Designing a minibinder against UDP-N-acetylglucosamine pyrophosphorylase

The target was UDP-N-acetylglucosamine pyrophosphorylase.

Target sequence: MHIGNFVEIKKSRLGRETKVGHFSYLGDATIGRNVNIGAGTITCNYDGVQKHPTFIGDDAFIGSDSMLIAPVRIGARAITGAGSVVNHDVPPDMLAVGAPARLRAKKR

Starting binder sequence: MSKKEQLLIEKIKLKRLKAKLIERISEGGFSEEDKEDQKIMKQIQKVHLTIEQLEFEIINFSQ

The two are predicted to dock like this:
């Protein structure tokens, strides 16, 4: 597992082989194995009233500068596009892109 | 202004926009129907695209 510089991790669990990019904040997050957390990723875990959880499934790819607005579940092997503001769950194997993020089929 | 200086300016702008949205969420939650949150998100998207273009240009055209 590799964690970049200027990363804050609070009340979170990260699985094996997960990488966290520089300048990321992970609060109240449960993150699976082999996940890529892009640089500058922020879990927005407080809504003015209480904190909410974020769940990220195995093999997910969180693009740089993603904002994950809790409560939110990112499915296994899902991808968030760089710069996305994700306020809805992303099903496994799907792509979410934009601000606010919208689901797309993954294309290769 | 150089491409690297422009990139720094855009990264600072992105940081400010993200902080603004985070602060708003922390004060009253997030709503995709909120006009101010929509405005901030449009700005974030625009700045991020500019950053991507600048990074591409620096890699392919730097010195």

All structures and binding effects described here were computed, and none was tested by experiment.

The first round changed the binder's Ser26, in the first helix, to Asn, which gave a poorer predicted binder. Ser26 had made a backbone-to-backbone hydrogen bond with the target's Gly48, whereas the variant could not be placed reliably on the target. Asn keeps the same backbone groups, so that bond alone did not explain the loss. The starting design remained the parent.

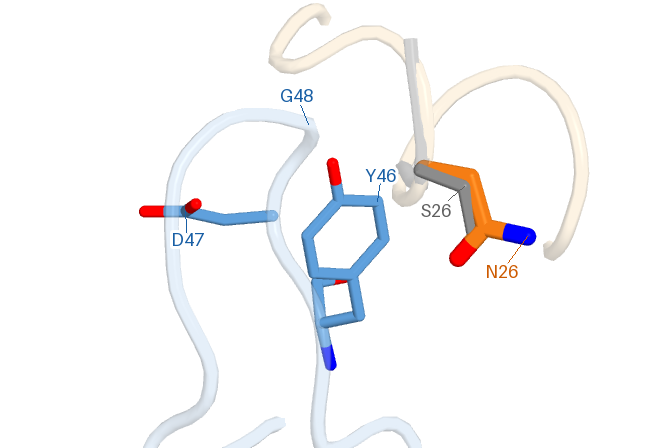
Ser26 to Asn near target Tyr46, Asp47 and Gly48, with the old side chain gray, the new one orange and the target's residues blue. Throughout, dashed lines are the polar contacts of just the one model drawn; the text follows the consensus of the predictions, so the two can differ.

Next came two mutations in the binder's second helix, Ile44 to His and Gln45 to Trp. Predicted binding was far poorer. Ile44 had only grazed the target's Met67 and Gly83, and Gln45 its Gly98 and Ala99. With two rings in their place, no dependable pose emerged. Crowding was plausible, though neither mutation could be singled out.

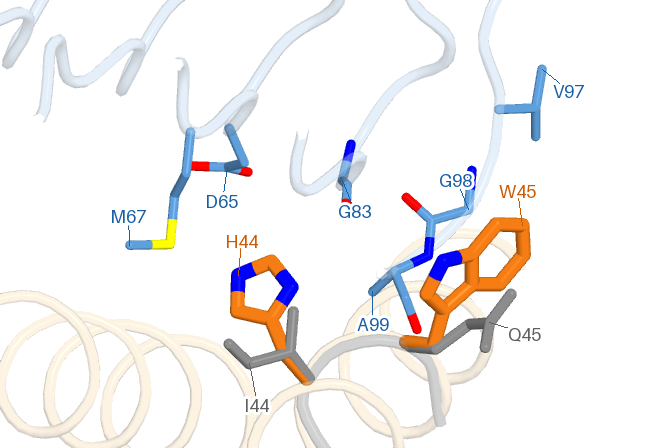
Ile44 to His and Gln45 to Trp, laid onto the parent's pose near target Met67, Gly83, Gly98 and Ala99.

Changing Lys18 to Met, in the first helix, produced a better predicted binder and a new parent. The lysine had formed a salt bridge with the target's Asp65, hydrogen-bonded to the backbone of Gly40 and rested against Met67. Methionine gave up the polar bonds and lay against Asp65 and Met67. Meanwhile the binder's Lys15 took over the salt bridge, its Gln45 settled against target Ala99, and its His48 gained a hydrogen bond to the backbone of target Ala82. A flexible, nonpolar chain probably suited the surface around Met67, with a neighbor supplying the charge.

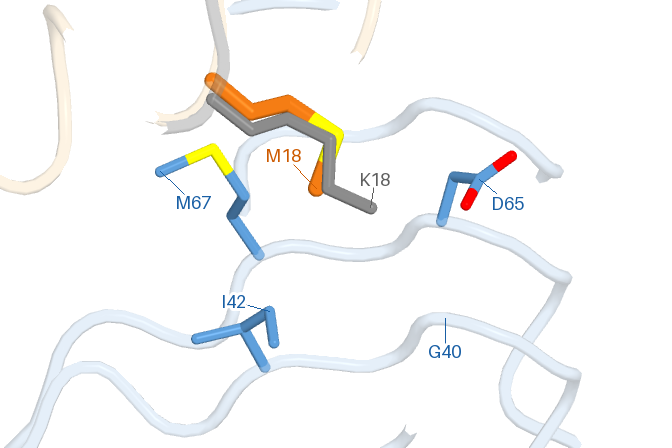
Lys18 to Met beside target Gly40, Ile42, Asp65 and Met67.

With Ser26 to Met, the design became a much poorer predicted binder. Where serine had held the backbone bond to target Gly48, the model no longer found a trustworthy arrangement. The methionine that had helped at position 18 did not help beside this loop.

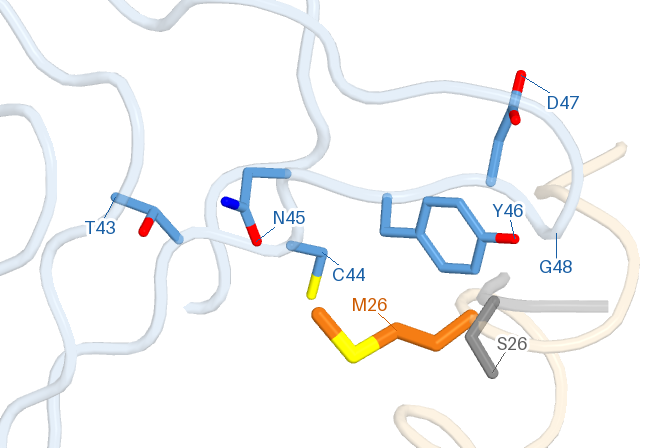
Ser26 to Met beside the target stretch from Thr43 to Gly48.

The following round paired Met41 to Leu with His48 to Tyr, both in the second helix, and the result was a far poorer predicted binder. Met41 had covered the target's Val85, Ala99 and Pro100, while His48 had sat against Ala82 and Gly83 and bonded to the Ala82 backbone. The variant's position was uncertain. Tyrosine's longer ring may have been unable to reproduce that bond.

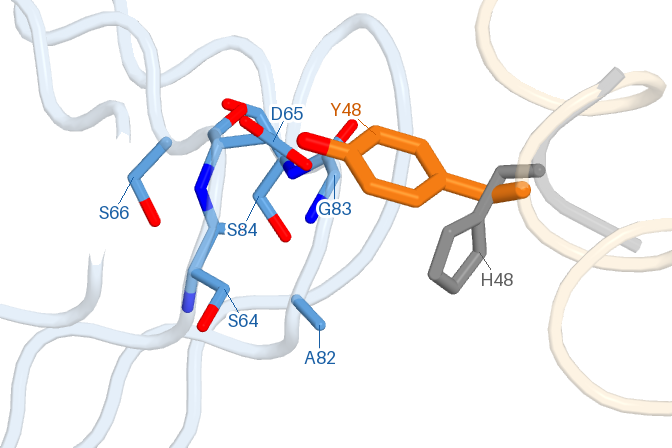
His48 to Tyr, laid onto the parent's pose near target Asp65, Ala82 and Gly83.

Met41 to Leu was then combined with His48 to Thr. This too was a far poorer predicted binder, again without a reliable pose. Threonine may have been too short to reach target Ala82, but both variants carried Leu41, so these rounds could not separate the two positions.

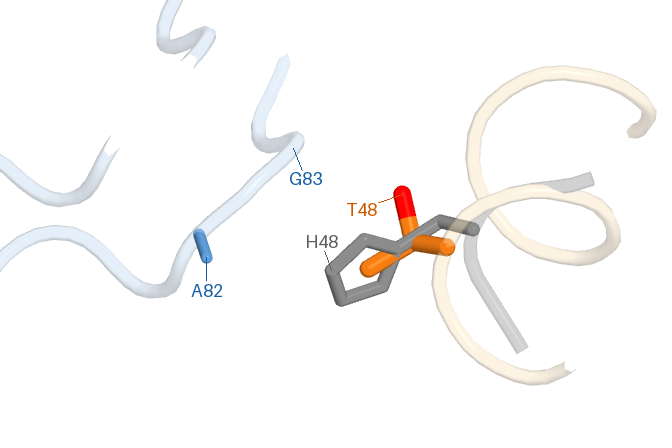
His48 to Thr, laid onto the parent's pose near target Ala82 and Gly83.

Replacing the binder's Met18 with Leu made predicted binding much poorer. The contacts with target Asp65 and Met67 gave way to an uncertain placement. Both side chains are hydrophobic, which suggested that shape mattered: leucine is shorter and branched, and may not have fitted where methionine could bend.

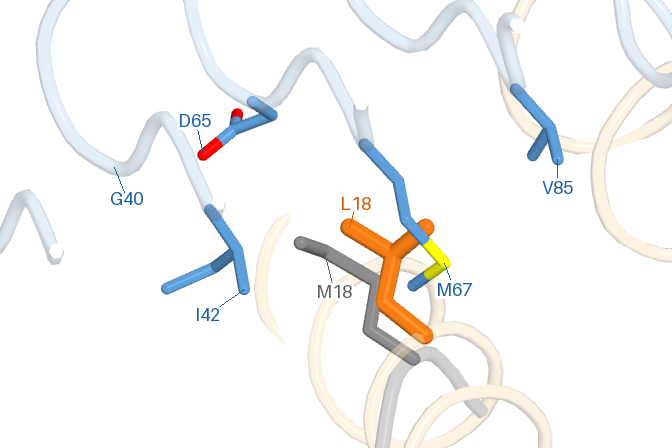
Met18 to Leu among target Gly40, Ile42, Asp65, Met67 and Val85.

Ser26 to Lys yielded a far poorer predicted binder. The target's Asp47 lay nearby as a possible partner for the positive charge, yet the model could not settle on a complex, leaving no dependable counterpart to serine's backbone bond with Gly48.

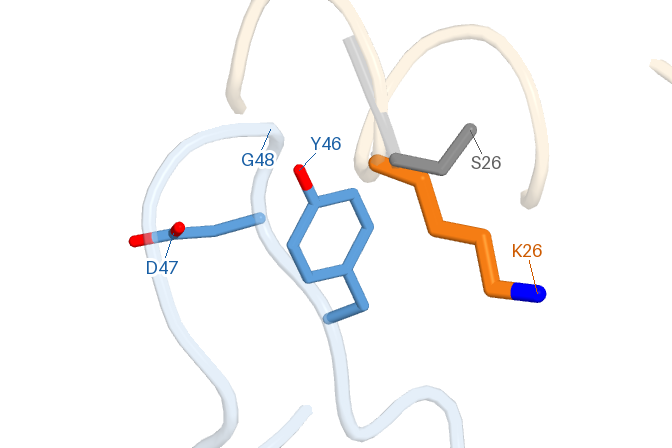
Ser26 to Lys, laid onto the parent's pose near target Tyr46, Asp47 and Gly48.

In the loop between the binder's helices, Glu32 to Asp gave a poorer predicted binder. Glutamate had hydrogen-bonded to the target's Asn87 and His88 and formed a salt bridge with Arg102. Aspartate kept the hydrogen bonds but lost the bridge, and the binder's Gln45 lost its packing against target Ala99. The charge was the same, so a side chain one carbon shorter probably just fell short of the arginine.

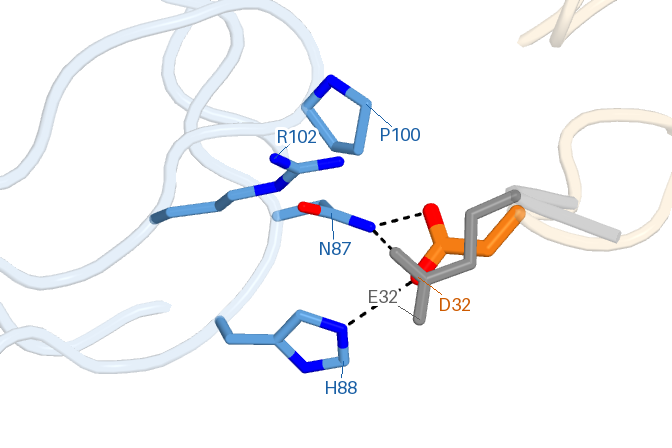
Glu32 to Asp near target Asn87, His88, Pro100 and Arg102.

Shortening Gln45 to Asn, in the second helix, made a better predicted binder, which became the parent. Both residues touched the target's Ala99 and hydrogen-bonded to its backbone, so the contacts did not explain the gain. Perhaps the shorter amide held the same bond with less freedom to lose.

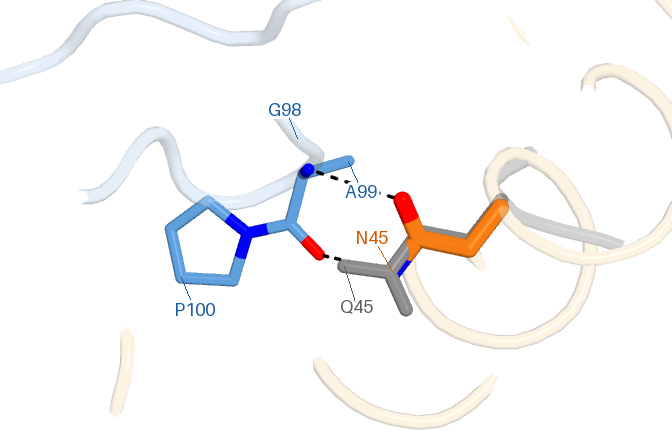
Gln45 to Asn beside target Gly98, Ala99 and Pro100.

Met18 to Gln and Ile25 to Leu came together in the first helix, and the pair was a poorer predicted binder. Gln18 stayed against target Met67 and exchanged packing against Asp65 for a bond to its backbone. Leu25 kept isoleucine's contacts with target Cys44 and Ile69 and added Asp47. The binder's Lys15 gained a bond to the target's Gly40 backbone, and its Ser26 met Tyr46. However, binder Ser26 and Gly28 lost their backbone bonds to target Gly48 and Asp47, respectively. That loosening may have outweighed the additions, though it could not be assigned to either mutation.

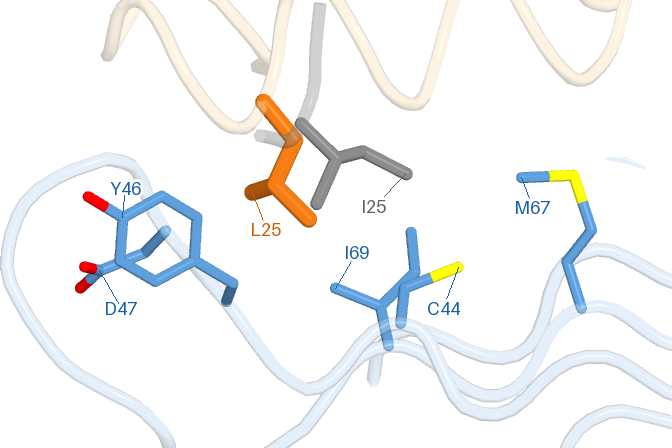
Ile25 to Leu near target Cys44, Tyr46, Asp47, Met67 and Ile69.

On its own, Met41 to Leu was a poorer predicted binder. In this parent, Met41 touched the target's Ala99 and Pro100. Leucine kept both and also reached Val85, so the contacts offered no clear reason. The loss was milder than in the earlier pairs, hinting that replacing the binder's His48 had added harm, although the parent had since changed.

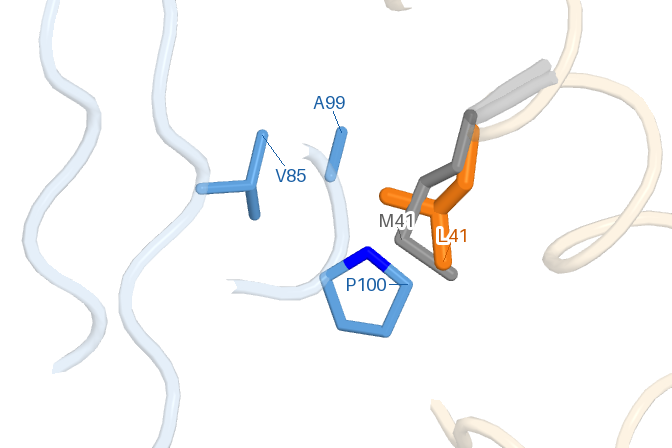
Met41 to Leu against target Val85, Ala99 and Pro100.

Reversing a charge with Glu32 to Lys left a much poorer predicted binder. Glutamate had bonded to the target's Asn87 and His88, leaned against Asn87 and Pro100, and paired with Arg102. With lysine, no credible pose was found. Repulsion from the arginine was a likely cause.

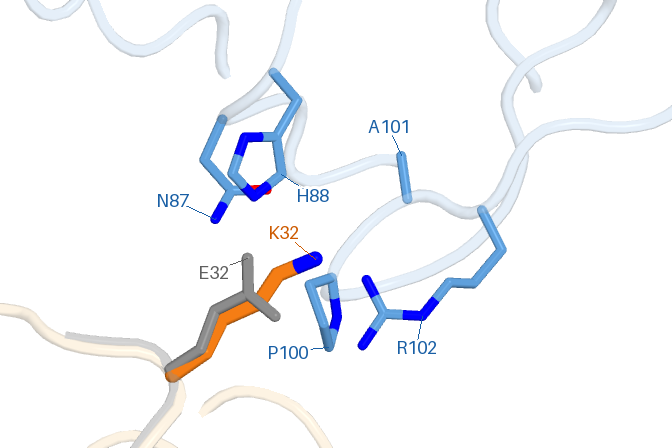
Glu32 to Lys, laid onto the parent's pose near target Asn87, His88, Pro100 and Arg102.

Another round in the first helix combined Ile22 to Leu with Ser26 to Gln. This was a better predicted binder, and both mutations passed into the new parent. Ile22 had touched the target's Ile42 and Met67, whereas Leu22 touched Ile42 and Cys44. Gln26 preserved the backbone bond to target Gly48 and added packing against Tyr46. Neither mutation could take the credit alone. Still, position 26 could evidently hold a larger residue, at least alongside Leu22, so size alone did not explain the results with Asn, Met and Lys.

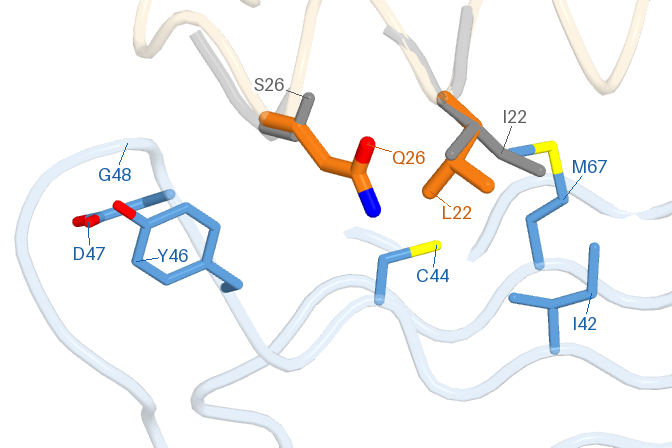
Ile22 to Leu and Ser26 to Gln near target Ile42, Cys44, Tyr46, Gly48 and Met67.

Lys15 to Arg, in the same helix, left predicted binding essentially unchanged, and the parent kept its lysine. Lys15 had formed a salt bridge with target Asp65, while arginine made no consistent contact with the target. That bridge apparently contributed little in this design.

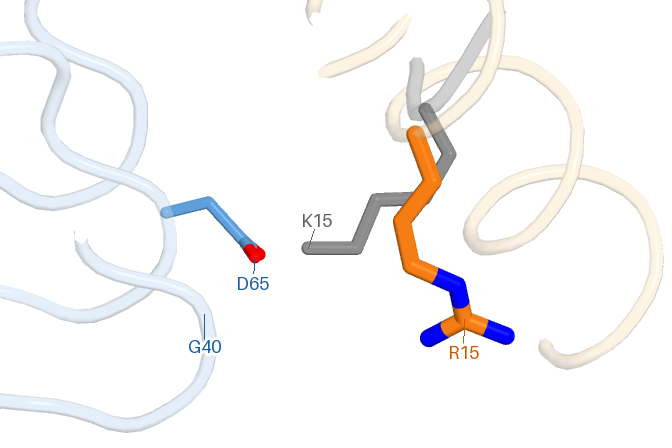
Lys15 to Arg near target Gly40 and Asp65.

Trimming Leu22 to Ala resulted in a far poorer predicted binder. Leucine had nestled against the target's Ile42 and Cys44, but alanine only brushed Cys44 and Met67. The binder's Met18 shifted from target Asp65 toward Gly83 and Val85, its Glu32 lost packing against Asn87, and its Met41 lost the Val85 contact it had in this parent. Removing the hydrophobic bulk seemed to unsettle the wider interface.

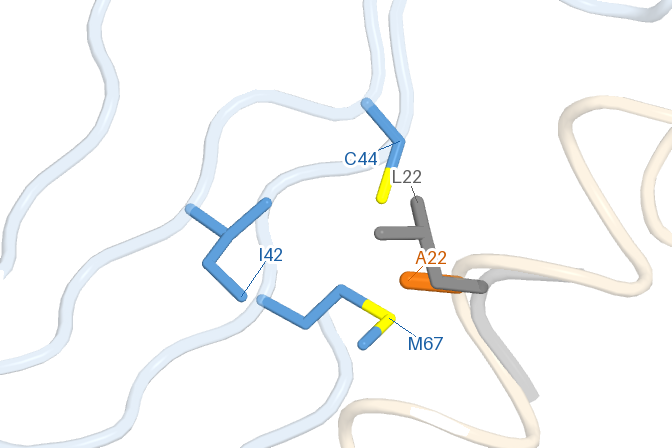
Leu22 to Ala beside target Ile42, Cys44 and Met67.

The best design overall carried Lys18 to Met, Ile22 to Leu, Ser26 to Gln and Gln45 to Asn. It was a far better predicted binder than the start, with a confidently modeled interface.

Final binder sequence: MSKKEQLLIEKIKLKRLMAKLLERIQEGGFSEEDKEDQKIMKQINKVHLTIEQLEFEIINFSQ

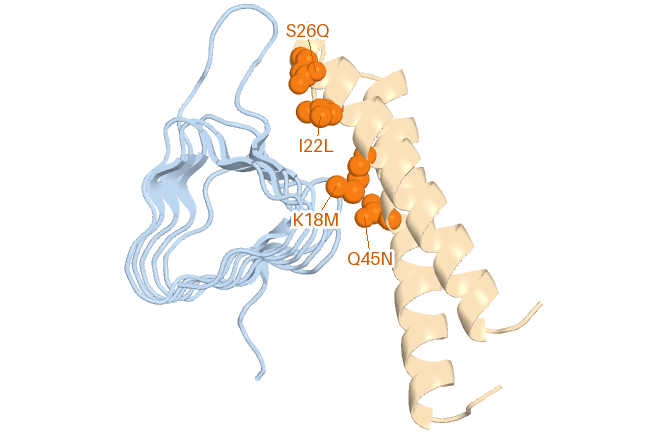
The final complex, with the target pale blue, the binder pale orange and the side chains that differ from the start as orange spheres.

The predictions favored well-fitted hydrophobic side chains over the target's Ile42, Cys44, Met67, Ile69 and Val85. The binder supplied a flexible Met18 and a bulky Leu22, supported by Leu21, Ile25 and Phe30, with Met41 extending the cover to target Ala99 and Pro100. Around that patch, the models favored an acid at binder position 32 long enough to reach target Arg102, a short amide at 45 for the Ala99 backbone, and retaining His48 for the Ala82 backbone. Gln26, together with Leu22, suited the target's Tyr46 loop, where backbone bonds to Asp47 and Gly48 appeared worth preserving. The predictions disfavored Leu at binder positions 18 and 41, Ala at 22, Asn, Met or Lys at 26, a shorter or positive side chain at 32, and bulky rings introduced together at 44 and 45.